The binder covers a patch formed by a strand, neighbouring loops and parts of two helices on its target, a thioredoxin-like fold domain-containing protein from Bacillota. All structures and binding changes described here are computed predictions, not experimental observations.

Target sequence: MKNIKVIYLESETCGVCHALQPRVEEVTEQEGIALEVINVTQHPEVASQYQVLTVPVAIVFVGEREFARQGRFIDMELFEKQLQQAKEFVQMEDYPS

Starting nanobody (VHH) sequence: EVQLVESGGRLVRTGGSLRLSCAASGRTSSIIDMGWFRQAPGKEREVVAAIVLSEGETWHADFVKGRFTISRDNAKNTVYLQMNSLKPEDTAVYYCAATQQDRETANTESYWGQGTQVTVSS

A model of the two together, with the target as the first chain:
């Protein structure tokens, strides 16, 4: 999906992150949305950049703009909804009424 | 809104100890985590430690493991950073931060305190 991207922040010691990651990968693939997985232990500057205290964090971007995010307690049903809402937002820009 | 107020920063000798406090007020029931960042002069801000408020799970950066401990007092919405075995390289402004999660949309937003100066002398 053009202009929509997800970044997923995790760490080597975060069991919740690793357990959830396959589902995040599955959902983003099903929606045709690019996913970038970032290890904040290896890239602590990224946690500072996105103001992240604890992982996991999933951030949805439309272009360079943050559209939505969930932290620590990611609800996968709401995550799917956030992706669908981002798609609707992009479609509204393409077909203004 | 959430407001965060840090306290406890001061001058301390190498090897000394210090405890920082951060009190949260406002809509605190929607805060999911709290923690500490620090920024030394001329350096990038870096995550120091964090705690998940509902579960009490803590995380500490590798450069402070064994020396710093984050903790929390649930009754007051206050987090603490106990800093032991302080080194000159720990000199920085320490910022309290919190993440708020919107109940309806699940979206999160970050809040920051004004910072408290910690100076470790040789």
């Amino acid at each position: 999906m053009k202009n929509i991207k997800v970044i997923y922040l995790e760490s080597e010691t975060c069991g919740v992150c690793h357990a959830l990651q396959p589902r995040v990968e599955e959902v983003t693939e099903q929606e045709g949305i690019a996913l970038e997985v970032i290890n904040v232990t290896q890239h602590p500057e990224v946690a500072s950049q996105y103001q992240v205290l604890t992982v996991p964090v999933a951030i949805v971007f439309v272009g360079e703009r943050e559209f939505a995010r969930q932290g620590r307690f990611i609800d996968m049903e709401l995550f799917e909804k956030q992706l669908q809402q981002a798609k609707e937002f992009v479609q509204m820009e393409d077909y203004p009424s | 809104e959430v407001q965060l107020v840090e306290s406890g920063g001061r001058l301390v000798r190498t090897g000394g100890s210090l405890r920082l406090s951060c009190a949260a007020s406002g809509r605190t029931s929607s805060i999911i985590d709290m923690g500490w960042f620090r920024q030394a002069p001329g350096k990038e801000r870096e995550v120091v430690a964090a705690i998940v408020l509902s579960e009490g799970e803590t995380w500490h950066a590798d450069f402070v493991k064994g020396r710093f401990t984050i903790s929390r007092d649930n009754a007051k919405n206050t987090v603490y950073l106990q800093m032991n075995s302080l080194k000159p390289e720990d000199t920085a402004v320490y910022y309290c931060a919190a993440t708020q999660q919107d109940r309806e949309t699940a979206n999160t937003e970050s809040y920051w305190g004004q910072g408290t100066q910690v100076t470790v002398s040789s």

Numbering runs sequentially along each chain and follows no antibody scheme. At the start, binder Asp33, Phe37, Ala50 and Ala97 surround target Leu53, and CDR2 glutamates form salt bridges with target Arg72. CDR3 lies along the target strand at Arg69 and Gln70. Each variant is a binder mutation made on the current lead, initially the starting design, and is compared with it.

Ala106 to Thr changes a CDR3 residue that rests against target Gln70 and Leu78. The resulting complex is predicted to be looser. The threonine hydrogen-bonds to Gln70 and binder Trp59 to the backbone of target Leu53, but binder Asn107 loses its bond to target Gln82. A branch so near the backbone may displace that neighbour.

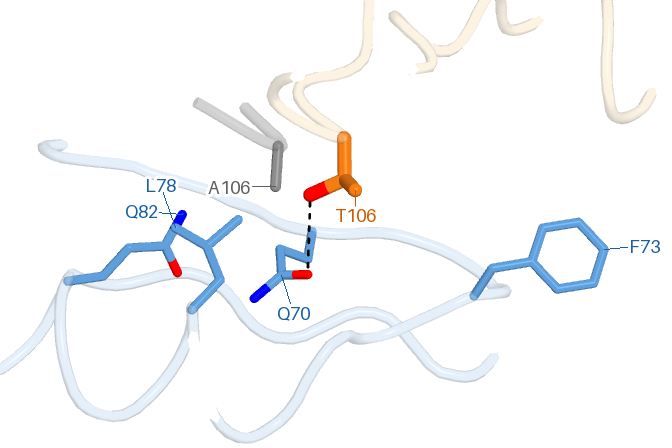
Ala106 to Thr, with the old side chain gray, the new one orange, and target Gln70, Phe73, Leu78 and Gln82 blue. In every panel, a dashed line is a polar contact in that particular model; the text follows the consensus of the predictions, so the two can differ.

Ala106 to Asn places an amide beside the same target Gln70 and Leu78. Predicted binding is probably indistinguishable from the current lead's, and alanine stays. The asparagine keeps both contacts and hydrogen-bonds to Gln70 and the backbone of target Phe73. Those bonds may only repay the cost of shedding water.

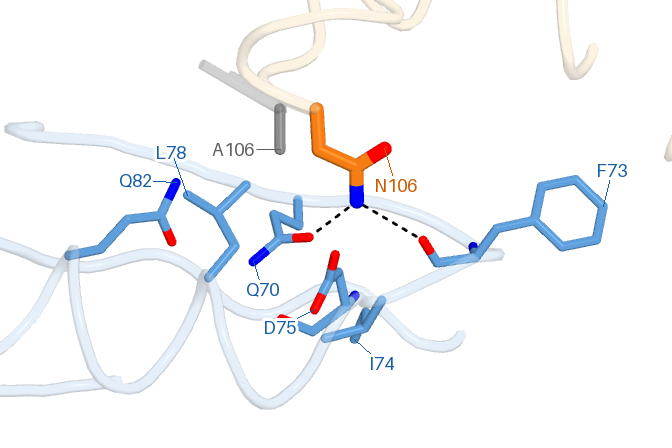
Ala106 to Asn near target Gln70, Phe73 and Leu78.

Asn107 to Gln lengthens the CDR3 side chain that hydrogen-bonds to target Gln82, on a helix. Computed affinity improves, and this variant becomes the current lead. The glutamine only brushes target Ala68, Arg69, Gln70 and Gln82, so its contacts do not explain the gain.

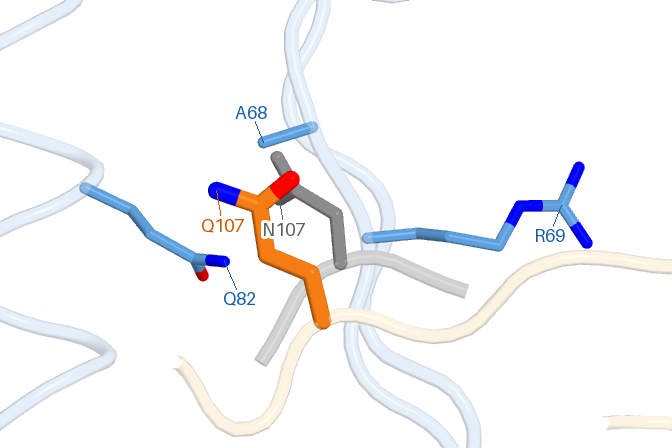
Asn107 to Gln near target Ala68, Arg69 and Gln82.

Ser110 to Asp adds a charge where CDR3 grazes target Gln51. The mutation is predicted to reduce affinity sharply. No reliable bound arrangement emerges, perhaps because a carboxylate is costly to bury even partly without a partner.

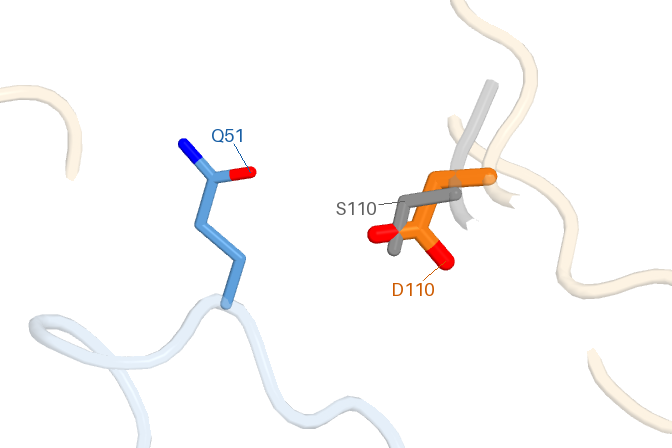
Ser110 to Asp near target Gln51.

Thr108 to Val swaps a hydroxyl for a methyl in CDR3, where threonine pairs backbone to backbone with target Arg69 and lies against Gln70 and Gly71. The modelled complex is looser. Valine touches Arg69 and Gln70 but lacks the backbone hydrogen bond. Since the shapes are similar, the hydroxyl probably helps align the loop with the strand.

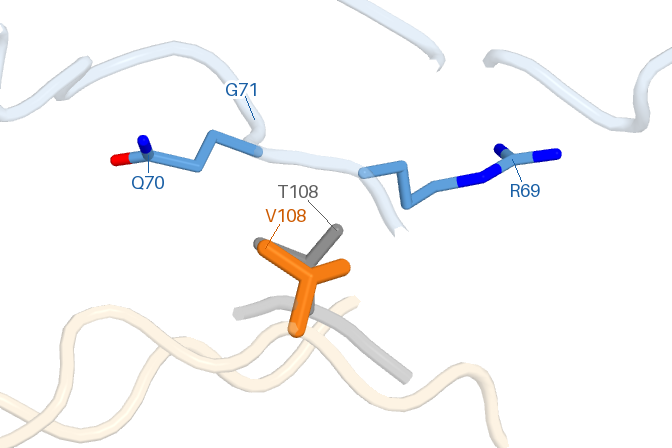
Thr108 to Val near target Arg69, Gln70 and Gly71.

Thr99 to Ile enlarges a CDR3 residue in faint contact with target Leu53. Binding is expected to be far weaker than with the current lead. The binder cannot be placed with confidence, possibly because there is little room here for hydrophobic bulk.

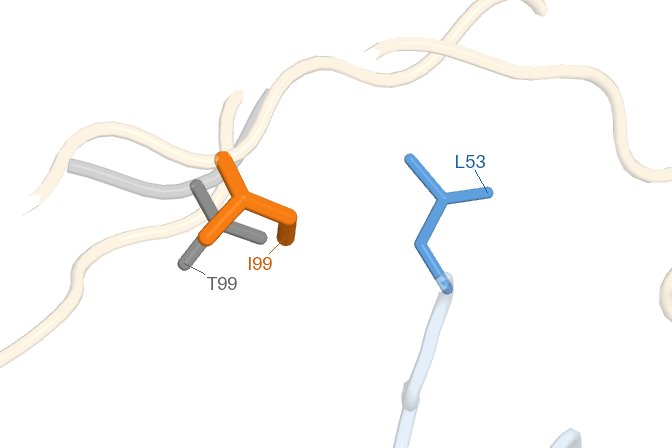
Thr99 to Ile near target Leu53.

Thr108 to Leu puts a longer hydrophobic side chain on the residue paired with target Arg69. Predicted affinity worsens. Leucine lies along target Arg69 to Gly71 without the backbone bond, and binder Ile32 loses contact with target Phe73. Packing apparently cannot replace the pairing.

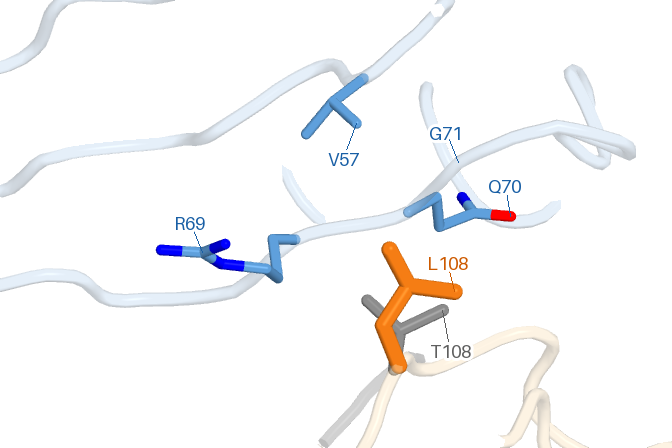
Thr108 to Leu near target Val57, Arg69, Gln70 and Gly71.

Gly35 to Lys introduces a long, charged side chain where CDR1 just reaches target Leu53. The prediction classes it as strongly affinity-reducing. No dependable complex is found. Position 35 lies between binder Asp33 and Phe37, so lysine probably crowds the pocket they offer Leu53.

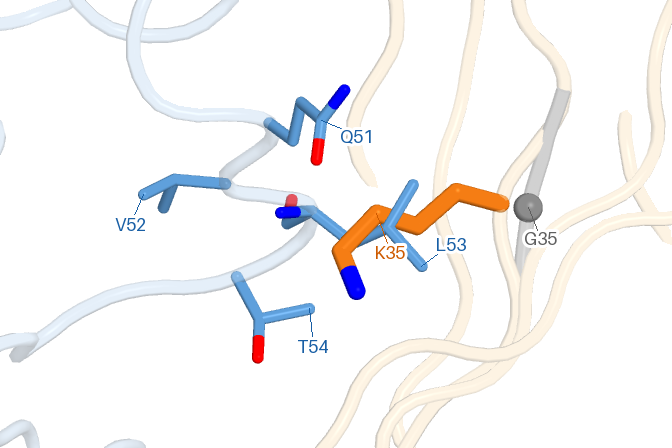
Gly35 to Lys, laid onto the earlier design's pose, with target Gln51, Val52, Leu53 and Thr54.

Thr108 to Met sets a flexible, unbranched side chain where threonine meets target Arg69 to Gly71. The complex is expected to be looser. Methionine still touches that stretch, but the backbone pairing goes, as do the contacts of binder Ile32 and Gln101 with target Phe73. Flexibility seems no substitute for threonine's small polar side chain.

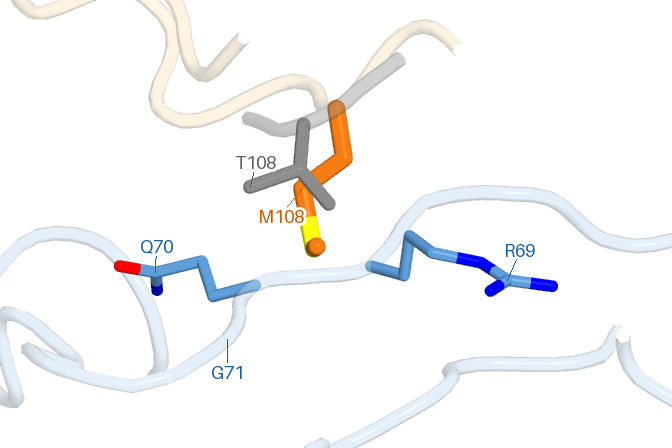
Thr108 to Met near target Arg69, Gln70 and Gly71.

Gly35 to Ala adds a methyl to the glycine bordering target Leu53. Modelled binding is much weaker than the current lead's. The bound position is again uncertain, which suggests that even a methyl is too large or that the backbone needs glycine's freedom.

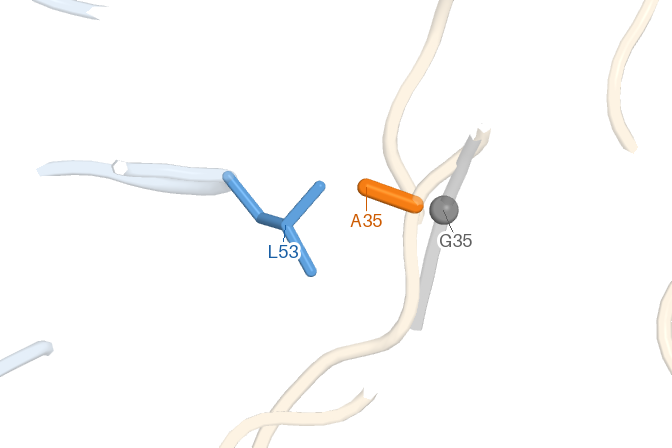
Gly35 to Ala, laid onto the earlier design's pose, with target Leu53.

Ala98 to Gly removes a methyl from a CDR3 residue that skims target Leu53. Computed affinity is maintained, and alanine stays. The contact remains faint, while binder Thr108 gains a hydrogen bond to the backbone of target Gly71. The methyl appears to contribute little.

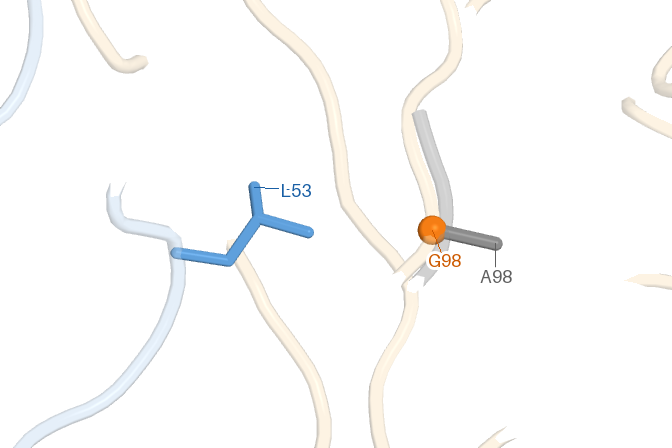
Ala98 to Gly near target Leu53.

Thr99 to Gly removes the side chain from another residue in light contact with target Leu53. The mutation is predicted to be neutral and is not kept. Glycine still only grazes Leu53, while binder Gln107 settles against target Ala68 and bonds to the Arg69 backbone. Added loop flexibility may offset those gains.

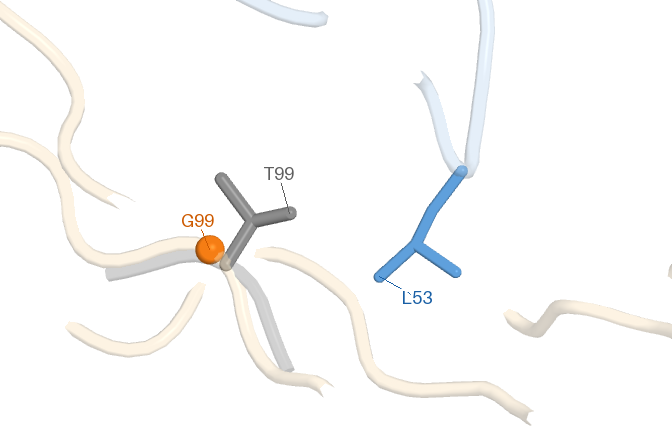
Thr99 to Gly near target Leu53.

Thr99 to Ser trims a methyl but keeps the hydroxyl beside target Leu53. The complex is predicted to be tighter, making this the current lead. Serine hardly touches Leu53, binder Ile32 meets target Gly71, and binder Gln107 gains the same contacts as in the glycine variant. Serine may relieve crowding that isoleucine aggravates, without loosening the loop as glycine could.

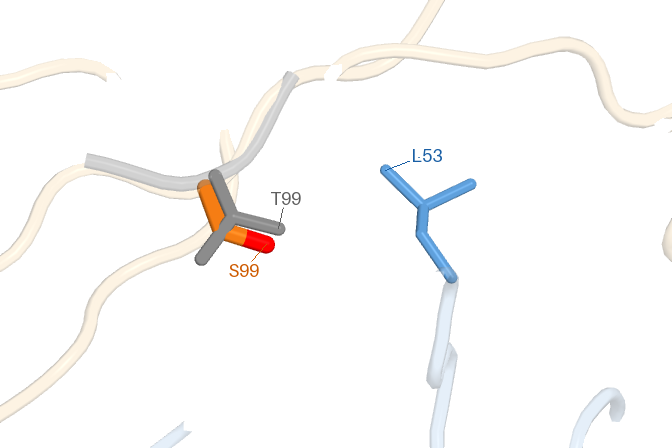
Thr99 to Ser near target Leu53.

Ser30 to Gly alters a CDR1 residue with no consistent target contact. Expected binding is about the same, so the current lead stands. Glycine makes no lasting contact either, which probably explains the indifference.

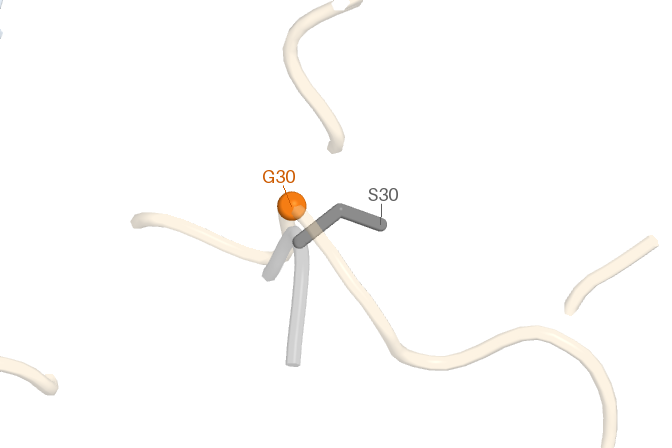
Ser30 to Gly, with no target residue close enough to be drawn.

Gln107 to Glu charges a residue that now rests on target Ala68 and hydrogen-bonds to target Gln82 and the Arg69 backbone. Predicted affinity falls. Glutamate keeps only glancing contacts. Binder Ile32 and Gln101 also lose their hold on target Gly71, and binder Val47 its packing against target Ser48. A likely cause is that a carboxylate cannot donate hydrogen bonds as an amide does.

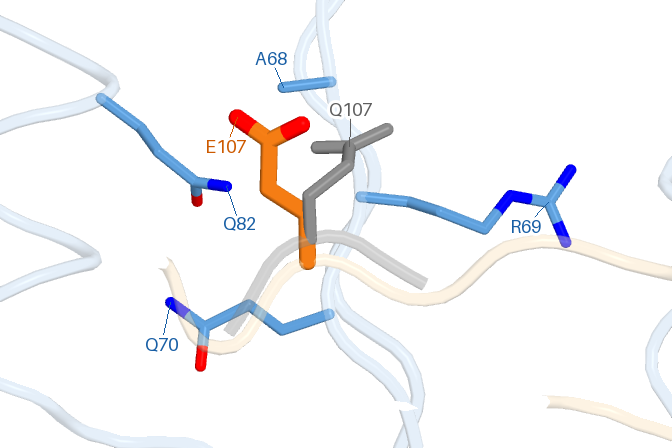
Gln107 to Glu near target Ala68, Arg69, Gln70 and Gln82.

Ser110 to Thr adds a methyl to the serine that brushes target Gln51. The mutation is predicted to enhance affinity and joins the current lead. Contact with Gln51 stays slight and does not explain the gain, although threonine may steady an extended backbone.

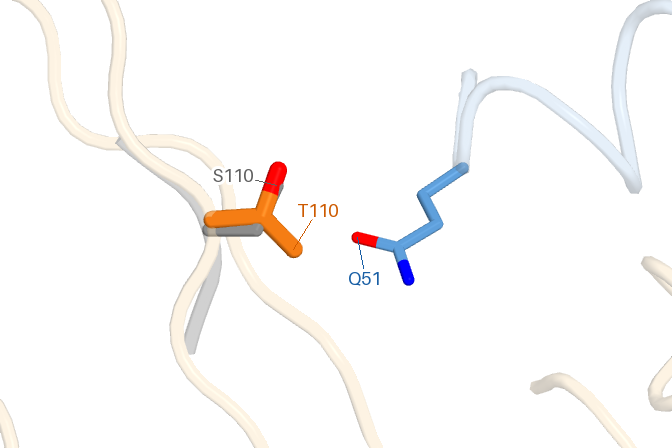
Ser110 to Thr near target Gln51.

Thr108 to Tyr puts an aromatic ring on a residue that now hydrogen-bonds to the backbones of target Arg69 and Gly71. The computed complex is looser. Tyrosine keeps only packing against Arg69. Binder Gln101 gains contact with target Gln70 but loses its bond to Phe73, and binder Gln107 loses its grip on target Ala68 and Arg69. The ring probably holds its hydroxyl too far out to stand in for threonine's.

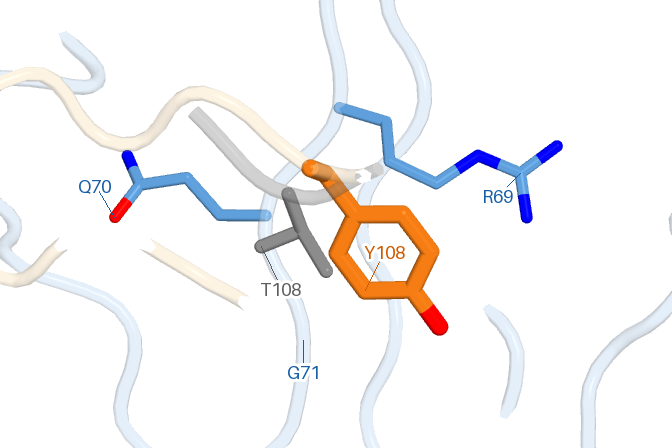
Thr108 to Tyr near target Arg69, Gln70 and Gly71.

Asp33 to Gln lengthens and neutralises a CDR1 residue that sits against target Leu53 and Thr54 and hydrogen-bonds to the latter. Binding is predicted to be far weaker than with the current lead. No trustworthy bound structure results, so the short carboxylate may be needed to reach Thr54 without crowding Leu53.

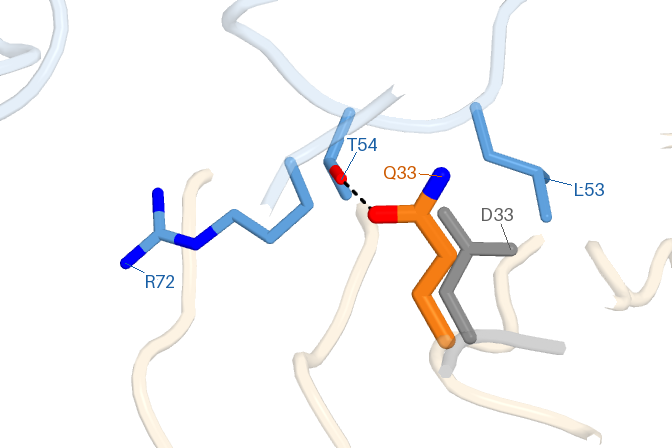
Asp33 to Gln near target Leu53, Thr54 and Arg72.

The best design in the series carries Thr99 to Ser, Asn107 to Gln and Ser110 to Thr. It is predicted to bind far better than the start, and its interface is modelled with confidence.

Final sequence: EVQLVESGGRLVRTGGSLRLSCAASGRTSSIIDMGWFRQAPGKEREVVAAIVLSEGETWHADFVKGRFTISRDNAKNTVYLQMNSLKPEDTAVYYCAASQQDRETAQTETYWGQGTQVTVSS

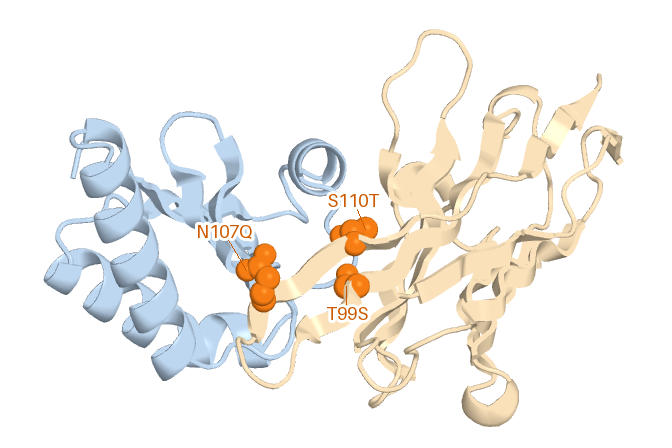
The final complex, with the target pale blue, the binder pale orange and the side chains that differ from the start as orange spheres.

The predictions favour a binder that cups target Leu53 and pairs with the target strand at Arg69. The cup uses binder Phe37, the small Ala50 and Ala97, and Asp33 bonded to target Thr54, with glycine at 35 and serine at 99 apparently leaving room. Along the strand, the favoured binder residues are threonine at 108, a neutral glutamine at 107, and alanine or asparagine at 106. Threonine does best of the residues tried at 110.

Binder Glu57 pairs with target Arg72, binder Ile32 and Val52 cover target Phe73, and binder Gln101 bonds to the nearby target backbone, though no variant tests these positions. The predictions argue most strongly against any side chain at binder position 35, extra bulk at 99, aspartate at 110 and glutamine at 33. They also disfavour threonine at 106, glutamate at 107, and hydrophobic or aromatic replacements at 108.